# Side-chain changes in a minibinder for NAD(P)H-quinone oxidoreductase subunit I

The target is NAD(P)H-quinone oxidoreductase subunit I, chloroplastic, from the Asgard group.

Target sequence, possibly one domain of the protein: MSAVRKPITPKPARKREKVLVILQEQCKQCGLCIEFCPKNVLCLTDIYNRKGYHPVTACDIEACVNCEFCERICPDMAIFLADREEAREAYEEGALQEGTVIPEFELEKEKEKEKEKEEK

Starting minibinder sequence: GEEYLFRRVERVLEFKKLSPEEKKKLPKYIKYNIKKKVDFLKEIYKNLSGELKERFKKKYYRFLYKIFQ

Computed backbone of the complex, before any changes:
């Protein structure tokens, strides 16, 4: 029986339809997502959230391959992949929950500030 | 461990305690994340066995009733 069982190739669609979202106020510093991230994207911060934990952040977001291991392992629902357009909408509308970090959007913001400081 | 399993349930229950109006105000990406966690908990529960499954059923019978209806 010959049926298409995998995507038609070549198909270079959008490679990053999802973005990593971290609800830092929900993180309890268990370290599981850091341990199991295959690309070593994640690290602990030095700050304290309101529960007294050091939440996780992305220290190398460009290495993320959207594998979703972190969202499946996190016991606190503090880290997950979201639809890029939905996350962008909430980010621009100021509708993010307190302590939400979207590392890819923060990186974009930093790069835009560096271009604005460009003189000459 | 048992601590992480029960913690996942408690996080979902915190969401379910919100009023309909509060839930309506949540962004779509949050609502979808919660749906994924419920689906994952169903998968975990179906694969539980033994004493842990019985303790889970005893503690979270109302939650199980709702998510498997």
């Amino acid at each position: 029986m010959s049926a298409v069982r995998k995507p038609i190739t070549p198909k270079p669609a959008r490679k990053r339809e999802k973005v990593l979202v971290i609800l830092q106020e929900q993180c309890k510093q268990c370290g599981l997502c850091i341990e199991f991230c295959p690309k070593n994207v994640l690290c602990l911060t030095d700050i304290y959230n309101r529960k007294g934990y050091h939440p996780v952040t992305a220290c190398d977001i460009e290495a993320c391959v959207n594998c979703e291991f972190c969202e499946r392992i996190c016991p606190d629902m503090a880290i997950f992949l979201a639809d890029r357009e939905e996350a962008r909408e909430a980010y621009e509308e100021g509708a993010l929950q307190e302590g939400t970090v979207i590392p890819e959007f923060e990186l974009e913001k930093e790069k835009e500030k560096e271009k604005e400081k460009e003189e000459k | 461990g048992e601590e992480y399993l029960f913690r996942r349930v408690e996080r979902v229950l915190e969401f379910k305690k919100l009023s309909p109006e509060e839930k309506k105000k949540l962004p779509k990406y949050i609502k979808y994340n919660i749906k994924k966690k419920v689906d994952f908990l169903k998968e975990i529960y179906k694969n539980l066995s033994g004493e842990l499954k019985e303790r889970f059923k005893k503690k979270y019978y109302r939650f199980l009733y709702k998510i498997f209806q």

All the structures and outcomes described here are computed predictions, and none has been measured in an experiment.

(1) Y4M, in the binder's first helix, ranks lower than the starting design, which serves as the first reference. The original tyrosine rests against L32 and P75 of the target, while the methionine variant has no reliably predicted binding pose. Both side chains can make nonpolar contacts, but a flat, rigid ring may cover this leucine and proline better than a flexible chain does. The binder keeps Y4.

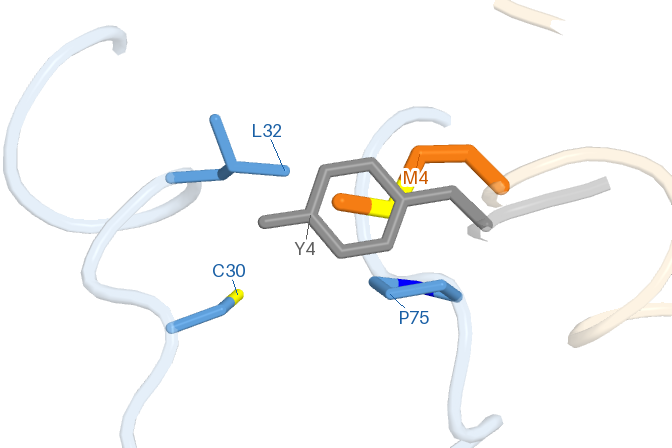
Y4M beside target residues C30, L32 and P75, with the old side chain in gray, the new one in orange and the target's residues in blue. Each close-up shows one of several predicted models, with close polar atoms joined by dashes; the text counts only contacts that most of the models share.

(2) R8L is expected to hurt. In the reference, this first-helix arginine donates a hydrogen bond to the backbone of target I73 and lies against target P75, with which it also shares a backbone-to-backbone hydrogen bond. With leucine there, the binder cannot be placed with confidence. A leucine side chain has no way to bond to a backbone carbonyl, which may account for the loss.

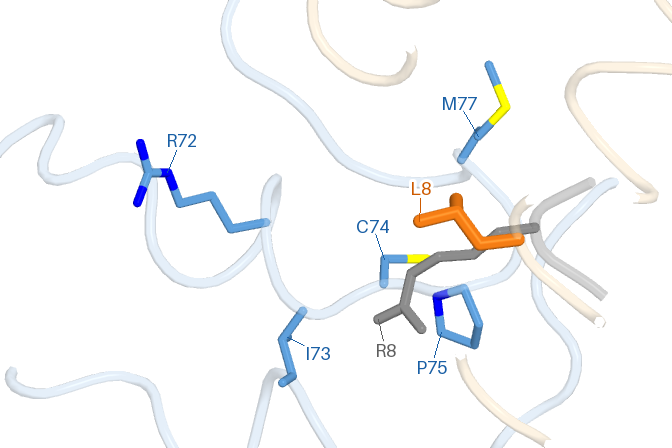
R8L with target residues R72, I73, C74, P75 and M77.

(3) R8K, which preserves the positive charge at that position, is predicted to be damaging. The pose is again uncertain, so there is no telling whether the contacts with target I73 and P75 survive. Together, leucine and lysine suggest that neither bulk nor charge is enough, and that arginine's broad guanidinium group, with its several hydrogen-bond donors, matters here. R8 stays.

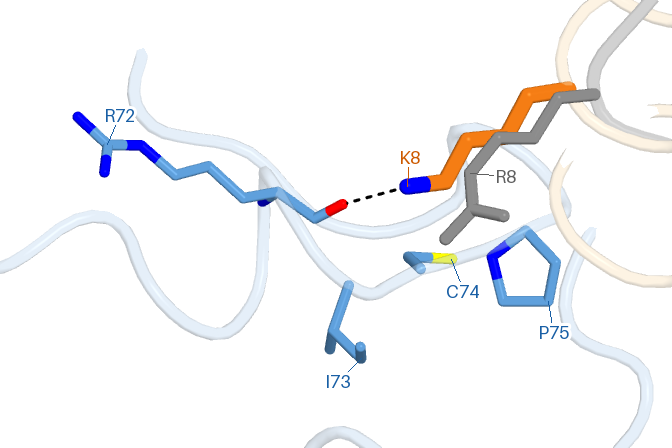
R8K near target residues R72, I73, C74 and P75.

(4) R7M, also in the first helix, is predicted to destabilize the complex severely. The arginine has mixed surroundings: it forms a salt bridge with target D76, but also touches target K28, another positive residue. Methionine removes both the possible repulsion and the salt bridge, and no dependable pose emerges. A reasonable reading is that pairing with D76 is worth more than the nearby lysine costs.

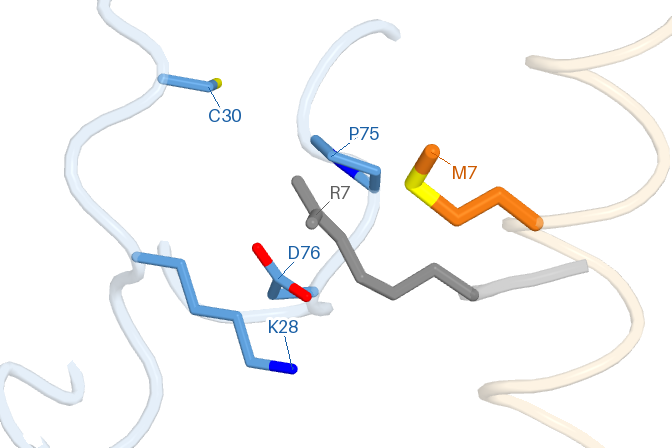
R7M among target residues K28, C30, P75 and D76.

(5) K37N, in the binder's third helix, is predicted to boost binding greatly. The lysine touches target M77 and makes hydrogen bonds to the backbone of target E71 and C74, whereas asparagine keeps only the M77 contact. Elsewhere, binder V12 now meets M77, and binder Y29 gains a backbone hydrogen bond to target E86. Binder R8 switches its hydrogen bond from the backbone of target I73 to that of C74, and binder R7 stops leaning on target K28. The shorter side chain may let the surfaces settle together in a way that outweighs its lost hydrogen bonds. This variant becomes the reference.

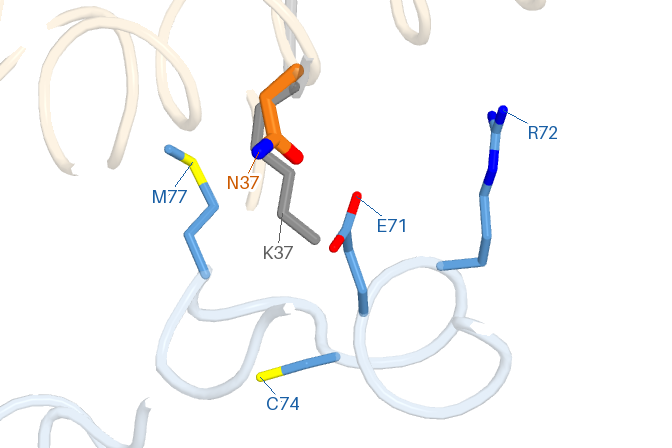
K37N with target residues E71, R72, C74 and M77.

(6) N37V ranks far lower than the new reference. Asparagine sits against target M77, and although valine looks like a natural partner for methionine, the prediction yields no trustworthy arrangement of the two chains. Being shorter than lysine is evidently not enough. The position may need a side chain that is both compact and polar, or valine's branching near the backbone may fit poorly. N37 is retained.

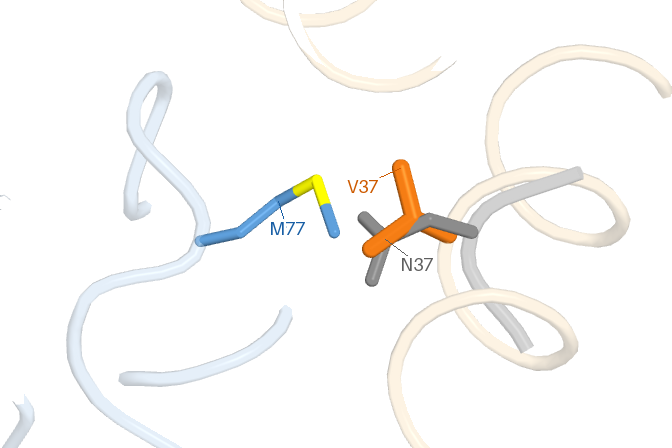
N37V next to target residue M77.

(7) F40L is predicted to be tolerated, ranking about level with the reference. Phenylalanine on the third helix lies along target R72, and leucine does the same. This suggests that the contact needs some nonpolar bulk against the arginine but does not depend on an aromatic ring. With no clear gain, the binder keeps F40.

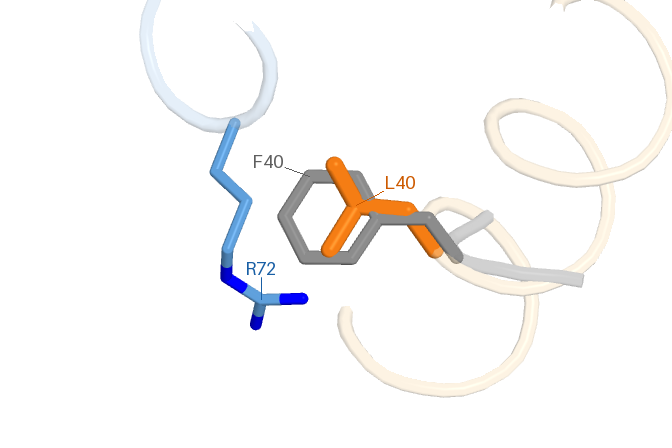
F40L beside target residue R72.

(8) N33K is predicted to diminish binding sharply. The asparagine, on the third helix, nestles against target F80, and the lysine variant has no well-defined position on the target. One possible explanation is that a charged group is costly beside this hydrophobic ring, where it would have to shed some of its surrounding water. The mutation is dropped.

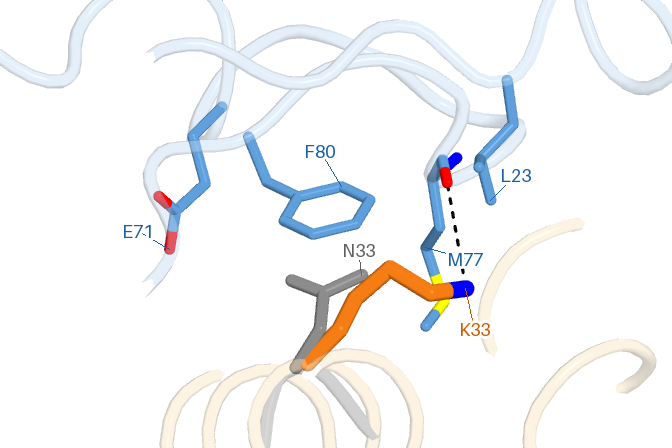
N33K with target residues L23, E71, M77 and F80.

(9) N33R is expected to hurt badly. Arginine can stack on aromatic rings, but no convincing pose appears in which it takes over asparagine's contact with target F80. As with lysine, the charge may be unwelcome, and the extra length could add crowding.

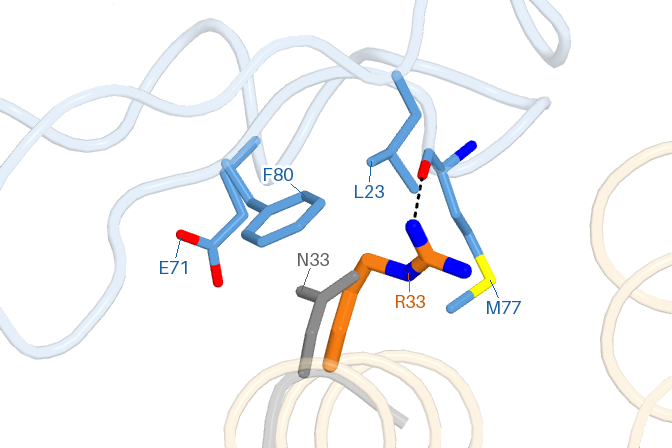
N33R amid target residues L23, E71, M77 and F80.

(10) I34V is predicted to be advantageous. Valine is one carbon smaller than isoleucine and preserves this third-helix position's contact with target M77. The differences appear elsewhere: binder L26 comes to rest on target Q97, while binder Y29 loses touch with target V21, A90 and L96. The smaller side chain may allow the helix to seat differently, though the contacts alone do not explain the gain. The reference now carries K37N+I34V.

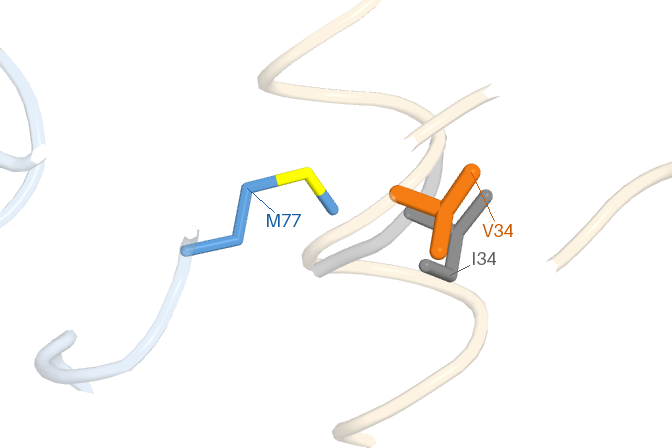
I34V alongside target residue M77.

(11) P27E ranks far below the reference. The proline sits in the loop just before the binder's third helix and touches target A90; with glutamate, the binding pose is unresolved. The mutation trades a rigid, nonpolar ring for a flexible, charged chain. It could therefore loosen the loop, spoil the contact with alanine, or both, and P27 remains.

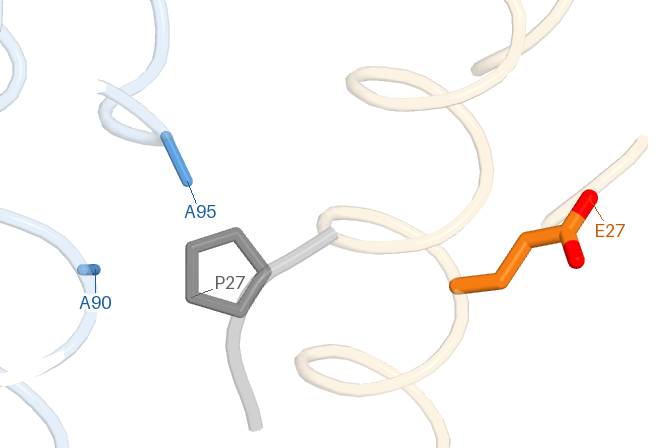
P27E, laid onto the earlier design's pose, with target residues A90 and A95.

(12) N33D is predicted to be highly damaging. Aspartate has nearly the same shape as the asparagine that meets target F80, yet the variant cannot be docked reliably. Size alone therefore seems unable to explain this position's sensitivity. Since lysine, arginine and aspartate all fare poorly, the simplest inference is that the site prefers a neutral side chain to a charge of either sign.

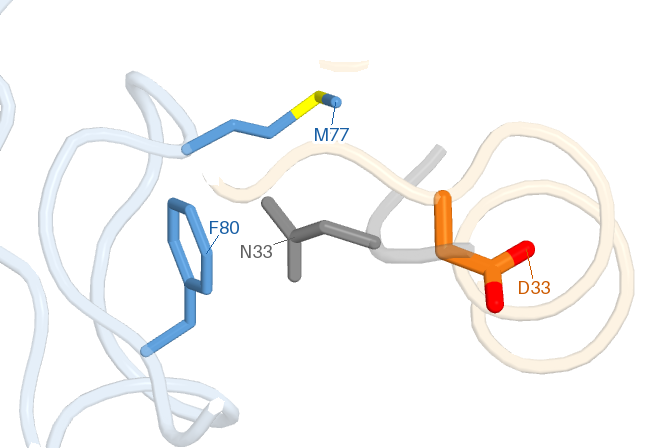
N33D, superimposed on the earlier design's pose, with target residues M77 and F80.

(13) R7L is predicted to destabilize the complex markedly. In the current reference, the arginine touches target K28, P75 and D76 and still forms its salt bridge with D76. Leucine offers only nonpolar surface, and the binder's placement becomes doubtful. The result matches that of methionine and supports the idea that the charge pair matters, so R7 stays.

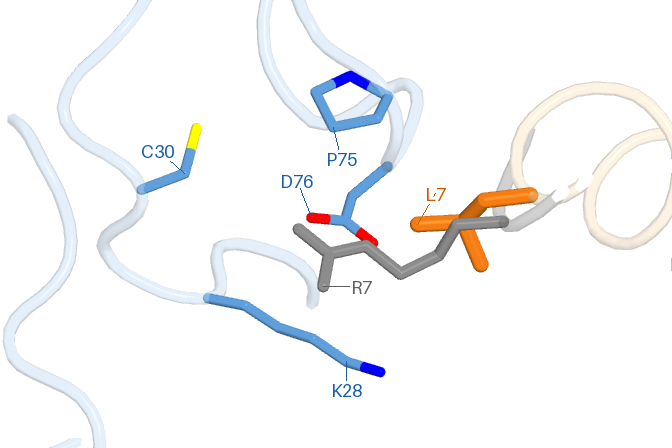
R7L near target residues K28, C30, P75 and D76.

(14) I30N is expected to hurt a great deal. The isoleucine, early in the third helix, fits against target L23 and Q97, whereas the asparagine variant lacks a credible pose. The two side chains are broadly similar in size, so the likely problem is a polar amide where a hydrocarbon surface had met the target's leucine. The binder retains I30.

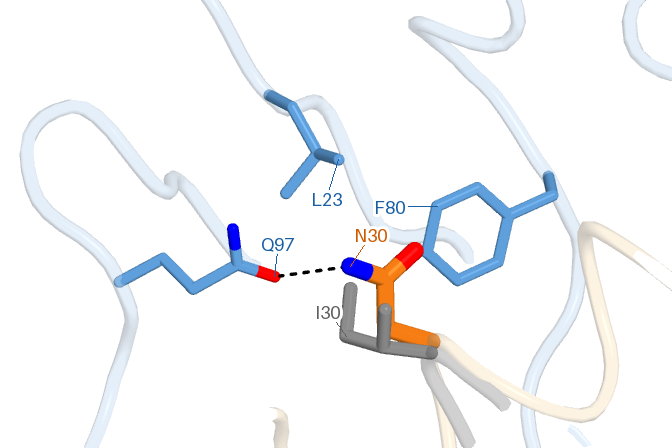
I30N with target residues L23, F80 and Q97.

(15) Y29F leaves the ranking essentially unchanged. On the third helix, phenylalanine keeps tyrosine's contacts with target F80, A82, E86 and A87, along with the backbone hydrogen bond to E86. It also reaches target L96, and binder N33 gains a hydrogen bond to the backbone of target M77. These additions bring no clear benefit. The ring appears to do the work while the hydroxyl is dispensable, and the reference keeps Y29.

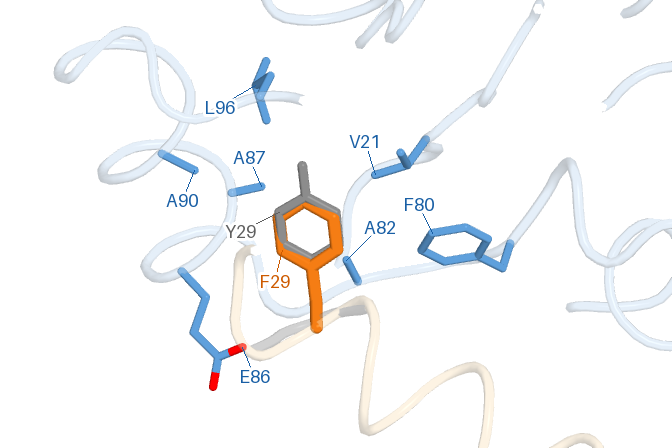
Y29F among target residues V21, F80, A82, E86, A87, A90 and L96.

(16) L26I is predicted to be neutral. Leucine, in the loop before the third helix, rests on target Q97, which isoleucine only grazes. Meanwhile, binder Y29 regains its contact with target V21. The two changes may offset each other, or neither may matter much. The mutation is not carried forward.

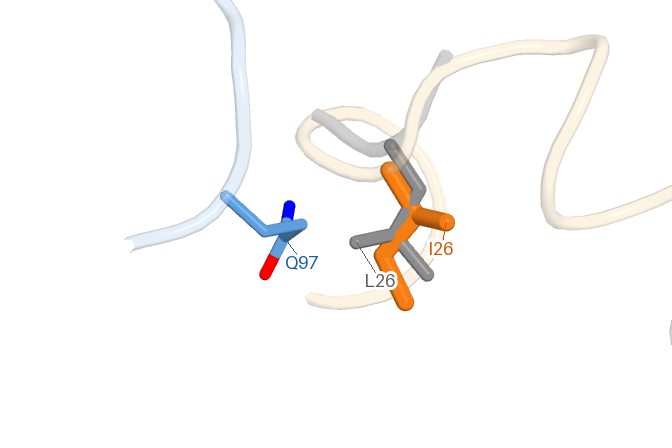
L26I beside target residue Q97.

(17) Y32W ranks higher than the reference. This third-helix tyrosine has no consistent contact with the target, and the larger tryptophan merely brushes target E86. Nearby, binder Y29 picks up target V21, while binder I30 loses target L23. The bigger ring might adjust how this end of the helix sits, but such a light contact does not clearly explain the improvement. The mutation is kept.

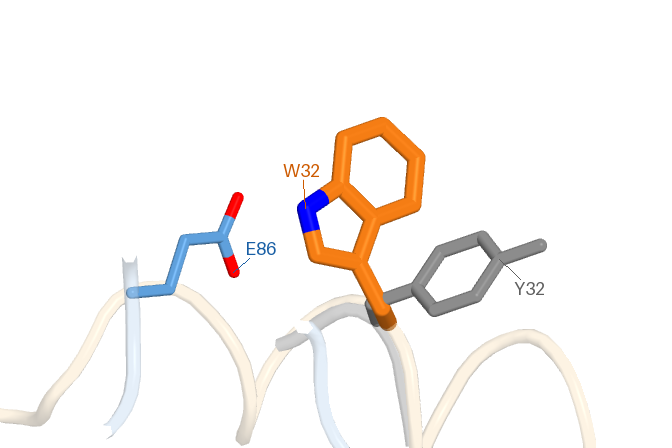
Y32W next to target residue E86.

The best design overall carries K37N+I34V+Y32W. It ranks far higher than the starting design, and its interface is predicted with confidence.

Final minibinder sequence: GEEYLFRRVERVLEFKKLSPEEKKKLPKYIKWNVKKNVDFLKEIYKNLSGELKERFKKKYYRFLYKIFQ

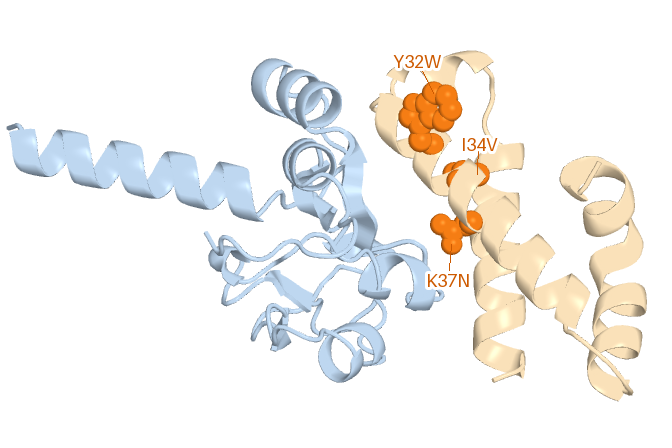
The whole final complex, with the target in pale blue, the binder in pale orange and the side chains changed by K37N+I34V+Y32W as orange spheres.

The predictions favor a binder that engages this target with two helices. On the first, they prefer tyrosine at position 4 against target C30, L32 and P75, and arginine at position 7 to pair with target D76. Position 8 also favors arginine, which bonds to the target backbone, at R72 in the final design. Binder R11 forms another salt bridge with D76, and binder V12 touches target M77, though neither position is varied here.

On the third helix, the predictions favor compact side chains facing target M77: valine at 34 and, above all, asparagine at 37. Around target F80, they suggest an aromatic ring at 29, either tyrosine or phenylalanine, and neutral asparagine at 33. Nonpolar isoleucine is preferred at 30, as is proline at 27 in the preceding loop, while tryptophan at 32 is expected to help for unclear reasons. There is some freedom at 40, which accepts phenylalanine or leucine, and at 26, which accepts leucine or isoleucine. Salt bridges from binder K36 and E43 to target E71 and R72 complete the modelled interface, but their importance is untested.

The changes to avoid, according to the predictions, are replacing the arginines at binder positions 7 and 8, putting methionine at 4, adding a charge at 27 or 33, making 30 polar, and placing lysine or valine at 37.